# Mutating a minibinder against a Streptomyces ACT domain

A β-strand lying beside a helix poses two chemical problems for a binder. The strand's backbone needs hydrogen-bond partners in the right geometry, while the surrounding side chains, a mixture of nonpolar, polar and charged groups, each need a suitable neighbour. Such is the site on this target, an ACT domain-containing protein from an unclassified Streptomyces, of which the sequence here may be a single domain. All structures and binding outcomes below are computational predictions, not experimental measurements.

Target sequence: MTLTRSDALPEVVTACHTLTVTVQDGGHALTRISATLNNLSVRALSYRASDGGGLAVCEIVVPVADSPRAQAKLLRCVDIVGLTARPARGLPVEPS

Starting minibinder, 83 residues: EEEEEEGISIELTRRREGDGLEFFEIRIHFTEPSPDELSKIIKFIQEAIKDFIERIKENGDPDSAFAELEKFLKELEEEAEEQ

The predicted pose of the binder on its target:
């Protein structure tokens, strides 16, 4: 079953964007990112940083409908040094 | 068989690069996310990360700081699944 399907299921999966946020001062930036995205439907979040400091990377998966608003809110944060968005397959919302 | 999480999954990964620099990554996935649940979990995690970074800067003991962070995230994951 899974092998004969050429790619991911073609079913209606909530389309998502992966927002990649590059931030300075990792711990404080995540606090601001969390507060900034408080009202949005965040499907997944990944935060990566080193213990030596420097830049950290946060990946945030949101529905496409929320992506423009999420990007606008994030761009208002002064700690963010980079923001990109790319299409992502949403996490499956229907089981099986 | 423990992969089929019903509500929330929080994973902390600690990785050392070849130059001795250590990285950490927190991954959070929701099976059926609610905006309110996600916001609450993220707020708790942000406080824990803030404390973690401050402890590393003040004490220079990353092993202890990672242990505390891992313990907190596991407790948070268990509480979220209970709800």
């Amino acid at each position: 079953m899974t092998l004969t399907r050429s790619d991911a299921l073609p079913e209606v999966v909530t389309a998502c964007h992966t927002l990649t946020v590059t931030v300075q001062d990792g711990g404080h930036a995540l606090t601001r990112i969390s507060a900034t995205l408080n009202n949005l439907s965040v499907r997944a979040l990944s935060y990566r940083a080193s213990d030596g400091g420097g830049l950290a990377v946060c990946e945030i998966v949101v529905p496409v409908a929320d992506s423009p608003r999420a990007q606008a809110k994030l761009l208002r944060c002064v700690d963010i040094v980079g923001l990109t968005a790319r299409p992502a397959r949403g996490l499956p919302v229907e089981p099986s | 068989e423990e992969e089929e999480e019903e509500g929330i999954s929080i994973e902390l990964t600690r990785r050392r690069e070849g130059d001795g620099l250590e990285f950490f990554e927190i991954r959070i996935h929701f099976t059926e996310p609610s905006p309110d649940e996600l916001s609450k979990i993220i707020k708790f995690i942000q406080e824990a990360i803030k404390d973690f970074i401050e402890r590393i800067k003040e004490n220079g003991d990353p092993d202890s700081a990672f242990a505390e962070l891992e313990k907190f995230l596991k407790e948070l994951e268990e509480e979220a699944e209970e709800q």

In the starting model, the binder's second strand runs along the target's edge. Binder residues E22, F24, I26 and I28 form backbone hydrogen bonds with target residues D51, A49, Y47 and L45, respectively. The binder's first helix lies against the target helix that carries L30, T31 and S34. Each step mutates the running best, initially this design, and is compared with it.

Step 1. F24R+E25L comes out behind in the prediction. Both mutations lie in the binder's second strand, where F24 rests against target Y47 and A49, and E25 hydrogen-bonds to target S46 while lying along R48. The variant cannot be placed reliably on the target, so its new contacts are unknown. Putting a charge where a phenyl ring covered largely nonpolar surface is a plausible cost, but the two mutations cannot be judged separately.

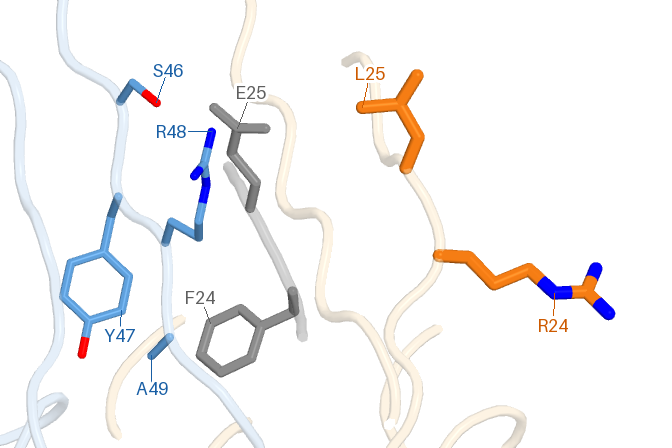
F24R+E25L near target S46, Y47, R48 and A49, with the variant laid onto the earlier design's pose, old side chains in gray, new ones in orange and target residues in blue. Each close-up shows one of several predicted models, with close polar atoms joined by dashes; the text follows the consensus of the predictions, so the two can differ.

Step 2. With I26K+F30H, the design falls behind the running best. I26 pairs its backbone with target Y47 in the middle of the binder strand, and F30, farther along, only grazes target R43. No dependable binding arrangement emerges. Lysine can make the same backbone bonds as isoleucine, so any harm from it would presumably come through the side chain, perhaps by bringing charge into a sheltered position.

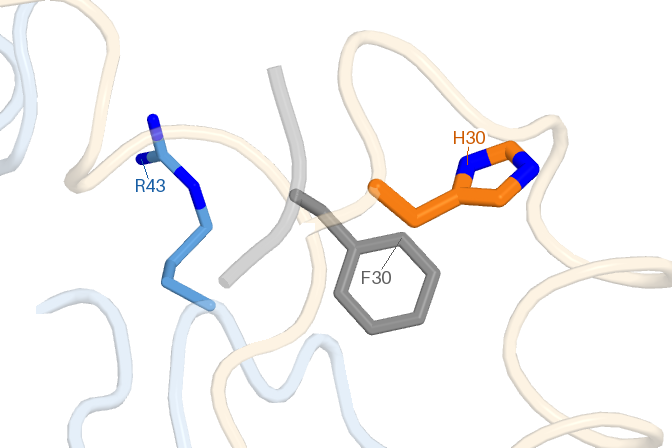
F30H near target R43, with the variant laid onto the earlier design's pose.

Step 3. The prediction puts I28Y+P33W behind. I28 supplies the strand's backbone pairing with target L45, whereas P33 sits in a binder loop without any lasting target contact. The variant's position on the target is uncertain. A tyrosine may be too large for the isoleucine's place, although replacing a rigid proline with tryptophan could also disturb the binder itself.

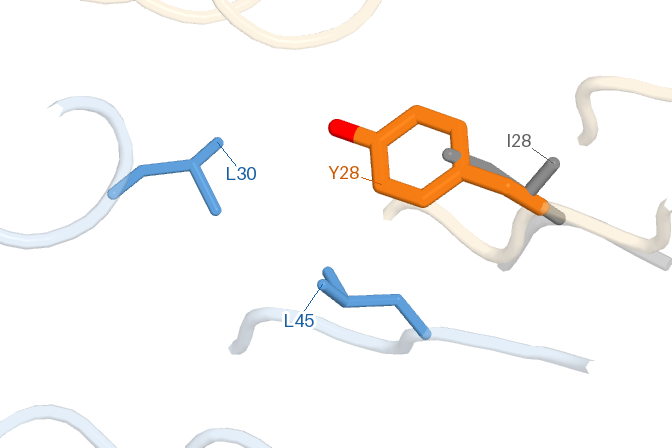
I28Y shown with target L30 and L45.

Step 4. E22D+I28N also comes out behind in the prediction, again without a trustworthy model of the complex. These binder positions pair with target D51 and L45, toward opposite ends of the shared edge. Aspartate keeps a negative charge next to D51, and asparagine is polar and less inclined than isoleucine to form a strand. Together with step 3, this hints that position 28 suits a branched aliphatic residue.

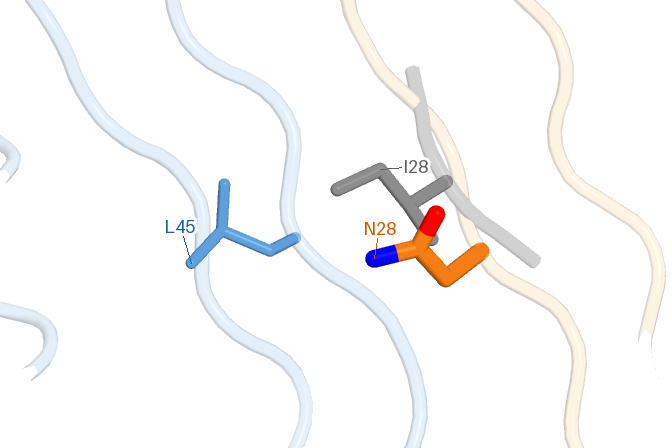
I28N shown with target L45.

Step 5. K43T comes out about level with the running best. Neither the lysine nor the threonine at this position in the binder's first helix keeps steady contact with the target, which fits the lack of effect. The mutation is not kept.

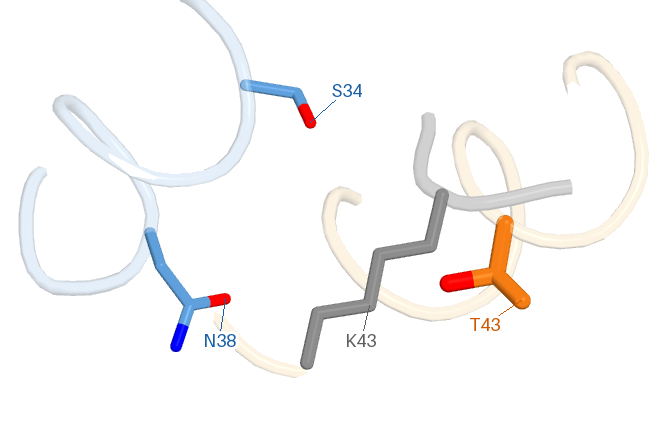
K43T shown with target S34 and N38.

Step 6. For F24R+I26L, the predicted result is a place behind the starting design. The original residues pair with target A49 and Y47, and the variant has no reliable docking to compare with them. Leucine preserves the nonpolar character of position 26 but loses the β-branching that favors strands. Because F24R also appeared in step 1, the arginine is a suspect, and this result cannot show whether leucine alone is tolerated.

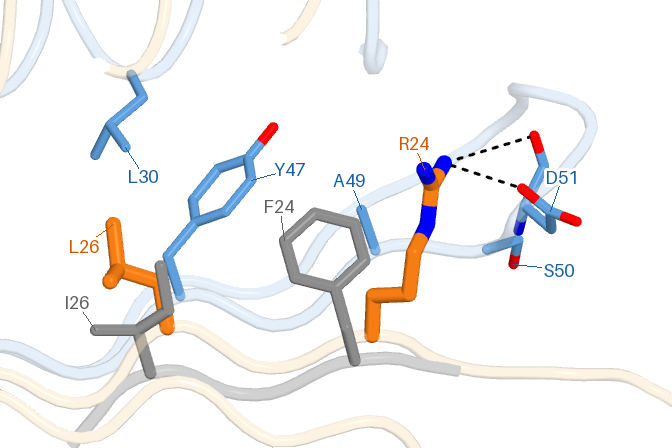
F24R+I26L shown with target L30, Y47, A49, S50 and D51.

Step 7. E22Q+F24M+E25N+I53N finishes behind in the prediction. Three mutations alter the binder strand opposite target residues 46 to 51, and the fourth replaces a helix residue that brushes target G26, G27 and Y47. The model settles on no convincing complex. Methionine is nonpolar but lacks the flat ring of F24, which may matter, though four simultaneous mutations leave the cause open.

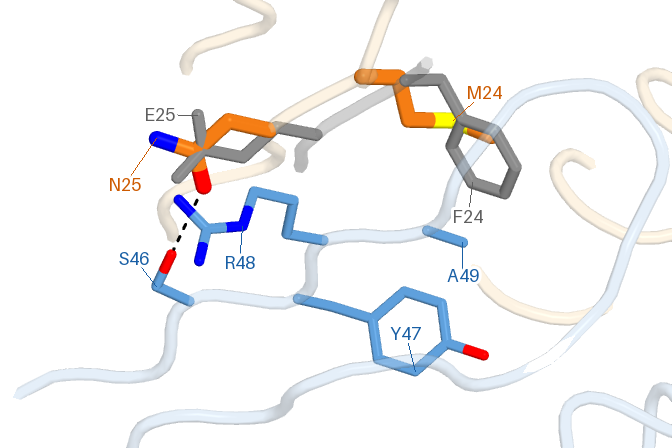
F24M+E25N shown with target S46, Y47, R48 and A49.

Step 8. E22L+E25I comes out behind in the prediction. It replaces two strand glutamates, one paired with target D51 and the other touching target S46 and R48, with branched hydrocarbons. With no well-defined placement for the variant, the contacts do not explain the loss. The starting design remains the running best.

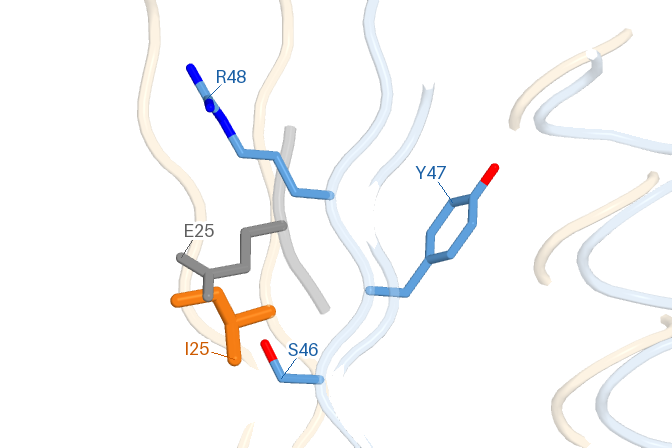
E25I shown with target S46, Y47 and R48.

Step 9. F23I+Q46A comes out ahead in the prediction and becomes the running best. On the binder strand, I23 lies against target R48 and S50, as the phenylalanine did. On the binder helix, A46 still meets target L30 and T31 but gives up the glutamine's hydrogen bond to target S34. Binder E22 and I56 also gain contact with target D51. Isoleucine suits a strand and alanine a helix, and the smaller side chains may let the two surfaces settle closer, though either mutation could account for the gain.

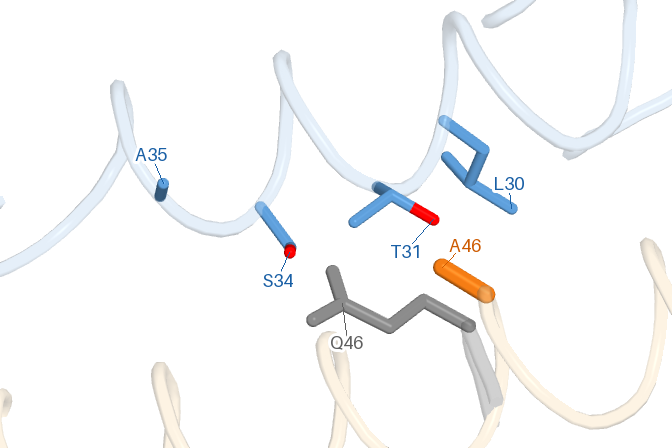
Q46A shown with target L30, T31, S34 and A35.

Step 10. I26D+K50H lands far behind in the prediction. In the running best, I26 pairs with target Y47, and K50 on the binder helix leans against target G27 and H28. The variant yields no credible bound structure. Aspartate is a poor strand former and is costly to shield from water, making it the likelier culprit, but a contribution from the histidine is not excluded.

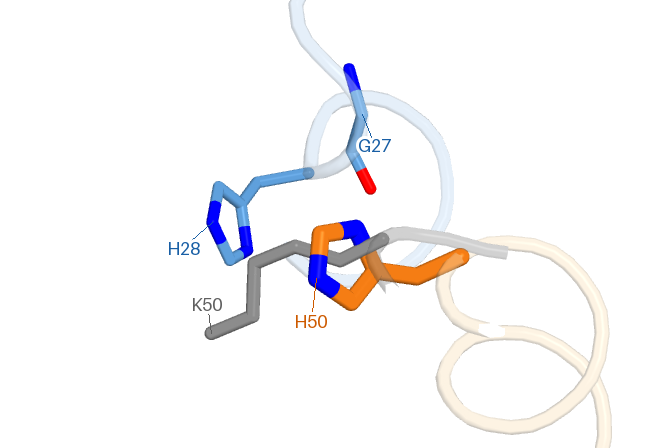
K50H shown with target G27 and H28.

Step 11. With L21W+I26N+F30W+E47Y, the prediction places the design far behind. Binder L21 and E47 have only glancing contacts, with target residues 50 to 52 and T31 respectively. F30 now sits against target V42 and R43 and pairs with the R43 backbone, extending the ladder that includes I26. The variant's contacts cannot be read with confidence. Three larger aromatics might crowd the structure, and once again a setback accompanies the loss of I26.

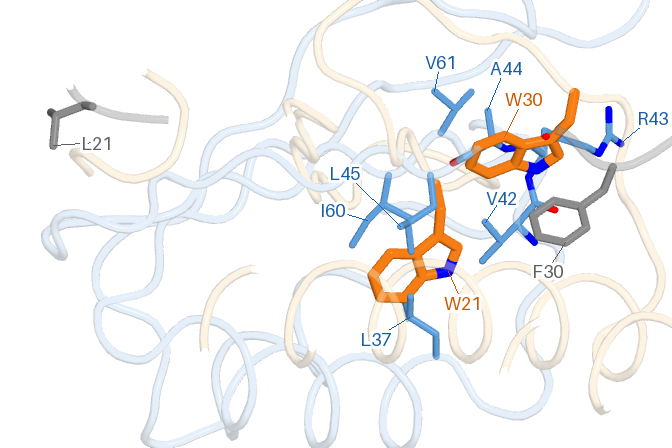
L21W+F30W with target L37, V42, R43, A44, L45, I60 and V61, the variant laid onto the earlier design's pose.

Step 12. L38I moves ahead in the prediction and is carried forward. The leucine in the binder's first helix touches target V42, and the isoleucine reaches both S41 and V42. Here the gain belongs to a single mutation. The two residues have the same size and similar chemistry, so the likely explanation is shape: branching nearer the backbone appears to fit this target loop better.

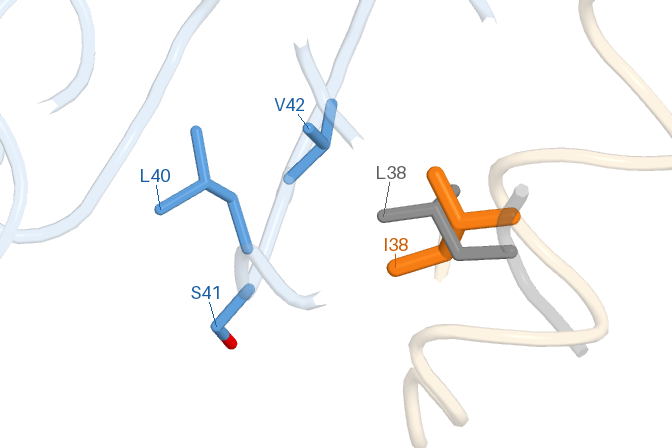
L38I shown with target L40, S41 and V42.

Step 13. E22G+I53R comes out ahead in the prediction, giving a new running best. Binder E22 held its negative charge close to target D51. Glycine removes that charge, keeps the backbone pairing and makes a further hydrogen bond to D51 through its own backbone. On the binder helix, I53 had no lasting contact, whereas R53 forms a salt bridge with target D25 and hydrogen-bonds to the backbone of target S50 and D51. Binder R14 gains a salt bridge with D51 too, while the contacts of binder L21 with target S50 and binder F24 with target Y47 are lost.

Both mutations plausibly suit this acidic patch, and their shares are unknown. Charge removal may not be the whole story, since neutral glutamine and leucine at position 22 appeared in losing combinations.

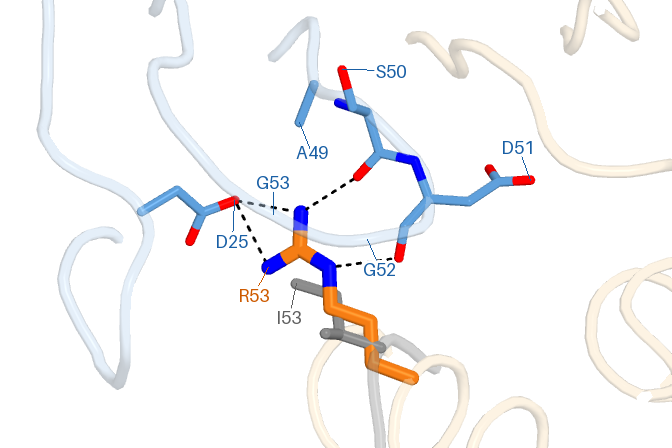
I53R shown with target D25, A49, S50, D51, G52 and G53.

Step 14. The prediction puts E25M+I42L+I45T+K50V ahead, and all four mutations are kept. On the strand, M25 lies along target R48 as the glutamate did. On the helix, L42 keeps the isoleucine's contact with target L45 and exchanges L30 and S34 for L37. T45, like I45, only skims target L30, while V50 sits more firmly against target H28 than the lysine did. Binder I49 gains contact with target L30, and binder S39 shifts its hydrogen bond from the target's S34 backbone to N38.

A better-seated helix is a reasonable inference, though no mutation is isolated. The result also shows that position 25 can do without a negative charge, so losing the glutamate is not enough to explain steps 1, 7 and 8.

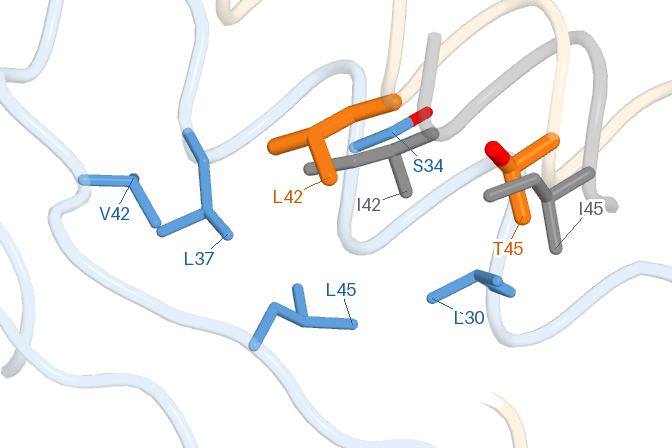
I42L+I45T shown with target L30, S34, L37, V42 and L45.

Step 15. S39A leaves the prediction essentially unchanged and is not adopted. The serine on the binder helix hydrogen-bonds to target N38, which the alanine merely brushes. That bond seems to add little, perhaps because water can satisfy the same groups.

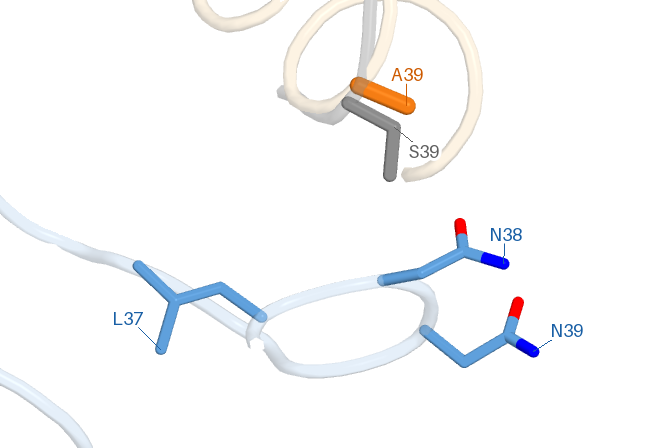
S39A shown with target L37, N38 and N39.

Step 16. I23E+S39Q+K43P+A46G comes out behind in the prediction. Binder I23 rested on target R48, but E23 makes only faint contact with residues 48 to 51, despite a charge that could complement the arginine. Q39 keeps the hydrogen bond to target N38, and both P43 and the unchanged T45 gain contact, with target S34 and L30 respectively. G46 loses the alanine's snug fit against target L30 and T31. Proline and glycine both tend to destabilize a helix, which, with the looser packing, may outweigh the added contacts.

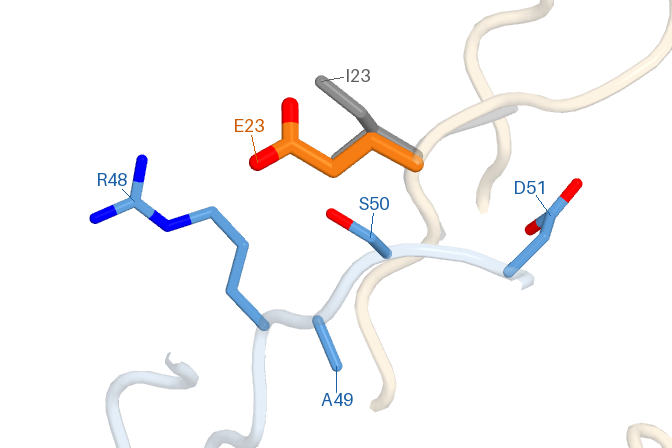
I23E near target R48, A49, S50 and D51, with the old binder laid onto the new pose.

The best design overall is the one from step 14, carrying E22G+F23I+E25M+L38I+I42L+I45T+Q46A+K50V+I53R. It comes out far ahead of the start in the prediction, with a confidently modelled interface.

Final sequence: EEEEEEGISIELTRRREGDGLGIFMIRIHFTEPSPDEISKILKFTAEAIVDFRERIKENGDPDSAFAELEKFLKELEEEAEEQ

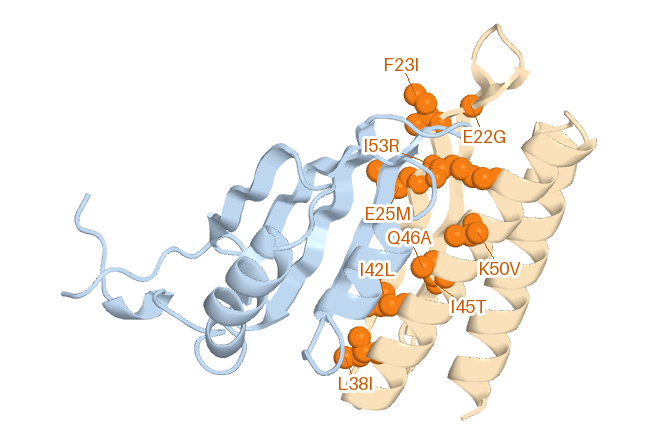
The whole final complex, with the target in pale blue, the binder in pale orange and side chains that differ from the start as orange spheres.

For this target, the predictions favor an intact binder strand whose positions 22, 24, 26, 28 and 30 pair with target D51, A49, Y47, L45 and R43. Keep F24, I26, I28 and F30, since every variant replacing one of them fell behind, although always with other mutations present. Nonpolar residues at 23 and 25 can lie along target R48. Near target D25 and D51, the favored arrangement is glycine at binder position 22 and arginines at 14 and 53.

On the binder helix, the predictions favor fitted aliphatic side chains: I38 against target S41 and V42, L42 against L37 and L45, A46 against L30 and T31, I49 against L30 and Y47, and V50 against H28. Binder positions 39 and 43 tolerate the modest substitutions tested singly. The patterns to avoid, inferred from combined mutations, are charged or polar replacements at 24, 26 and 28, extra aromatic bulk along the strand, an acid facing target D51, and proline or glycine within the contacting helix.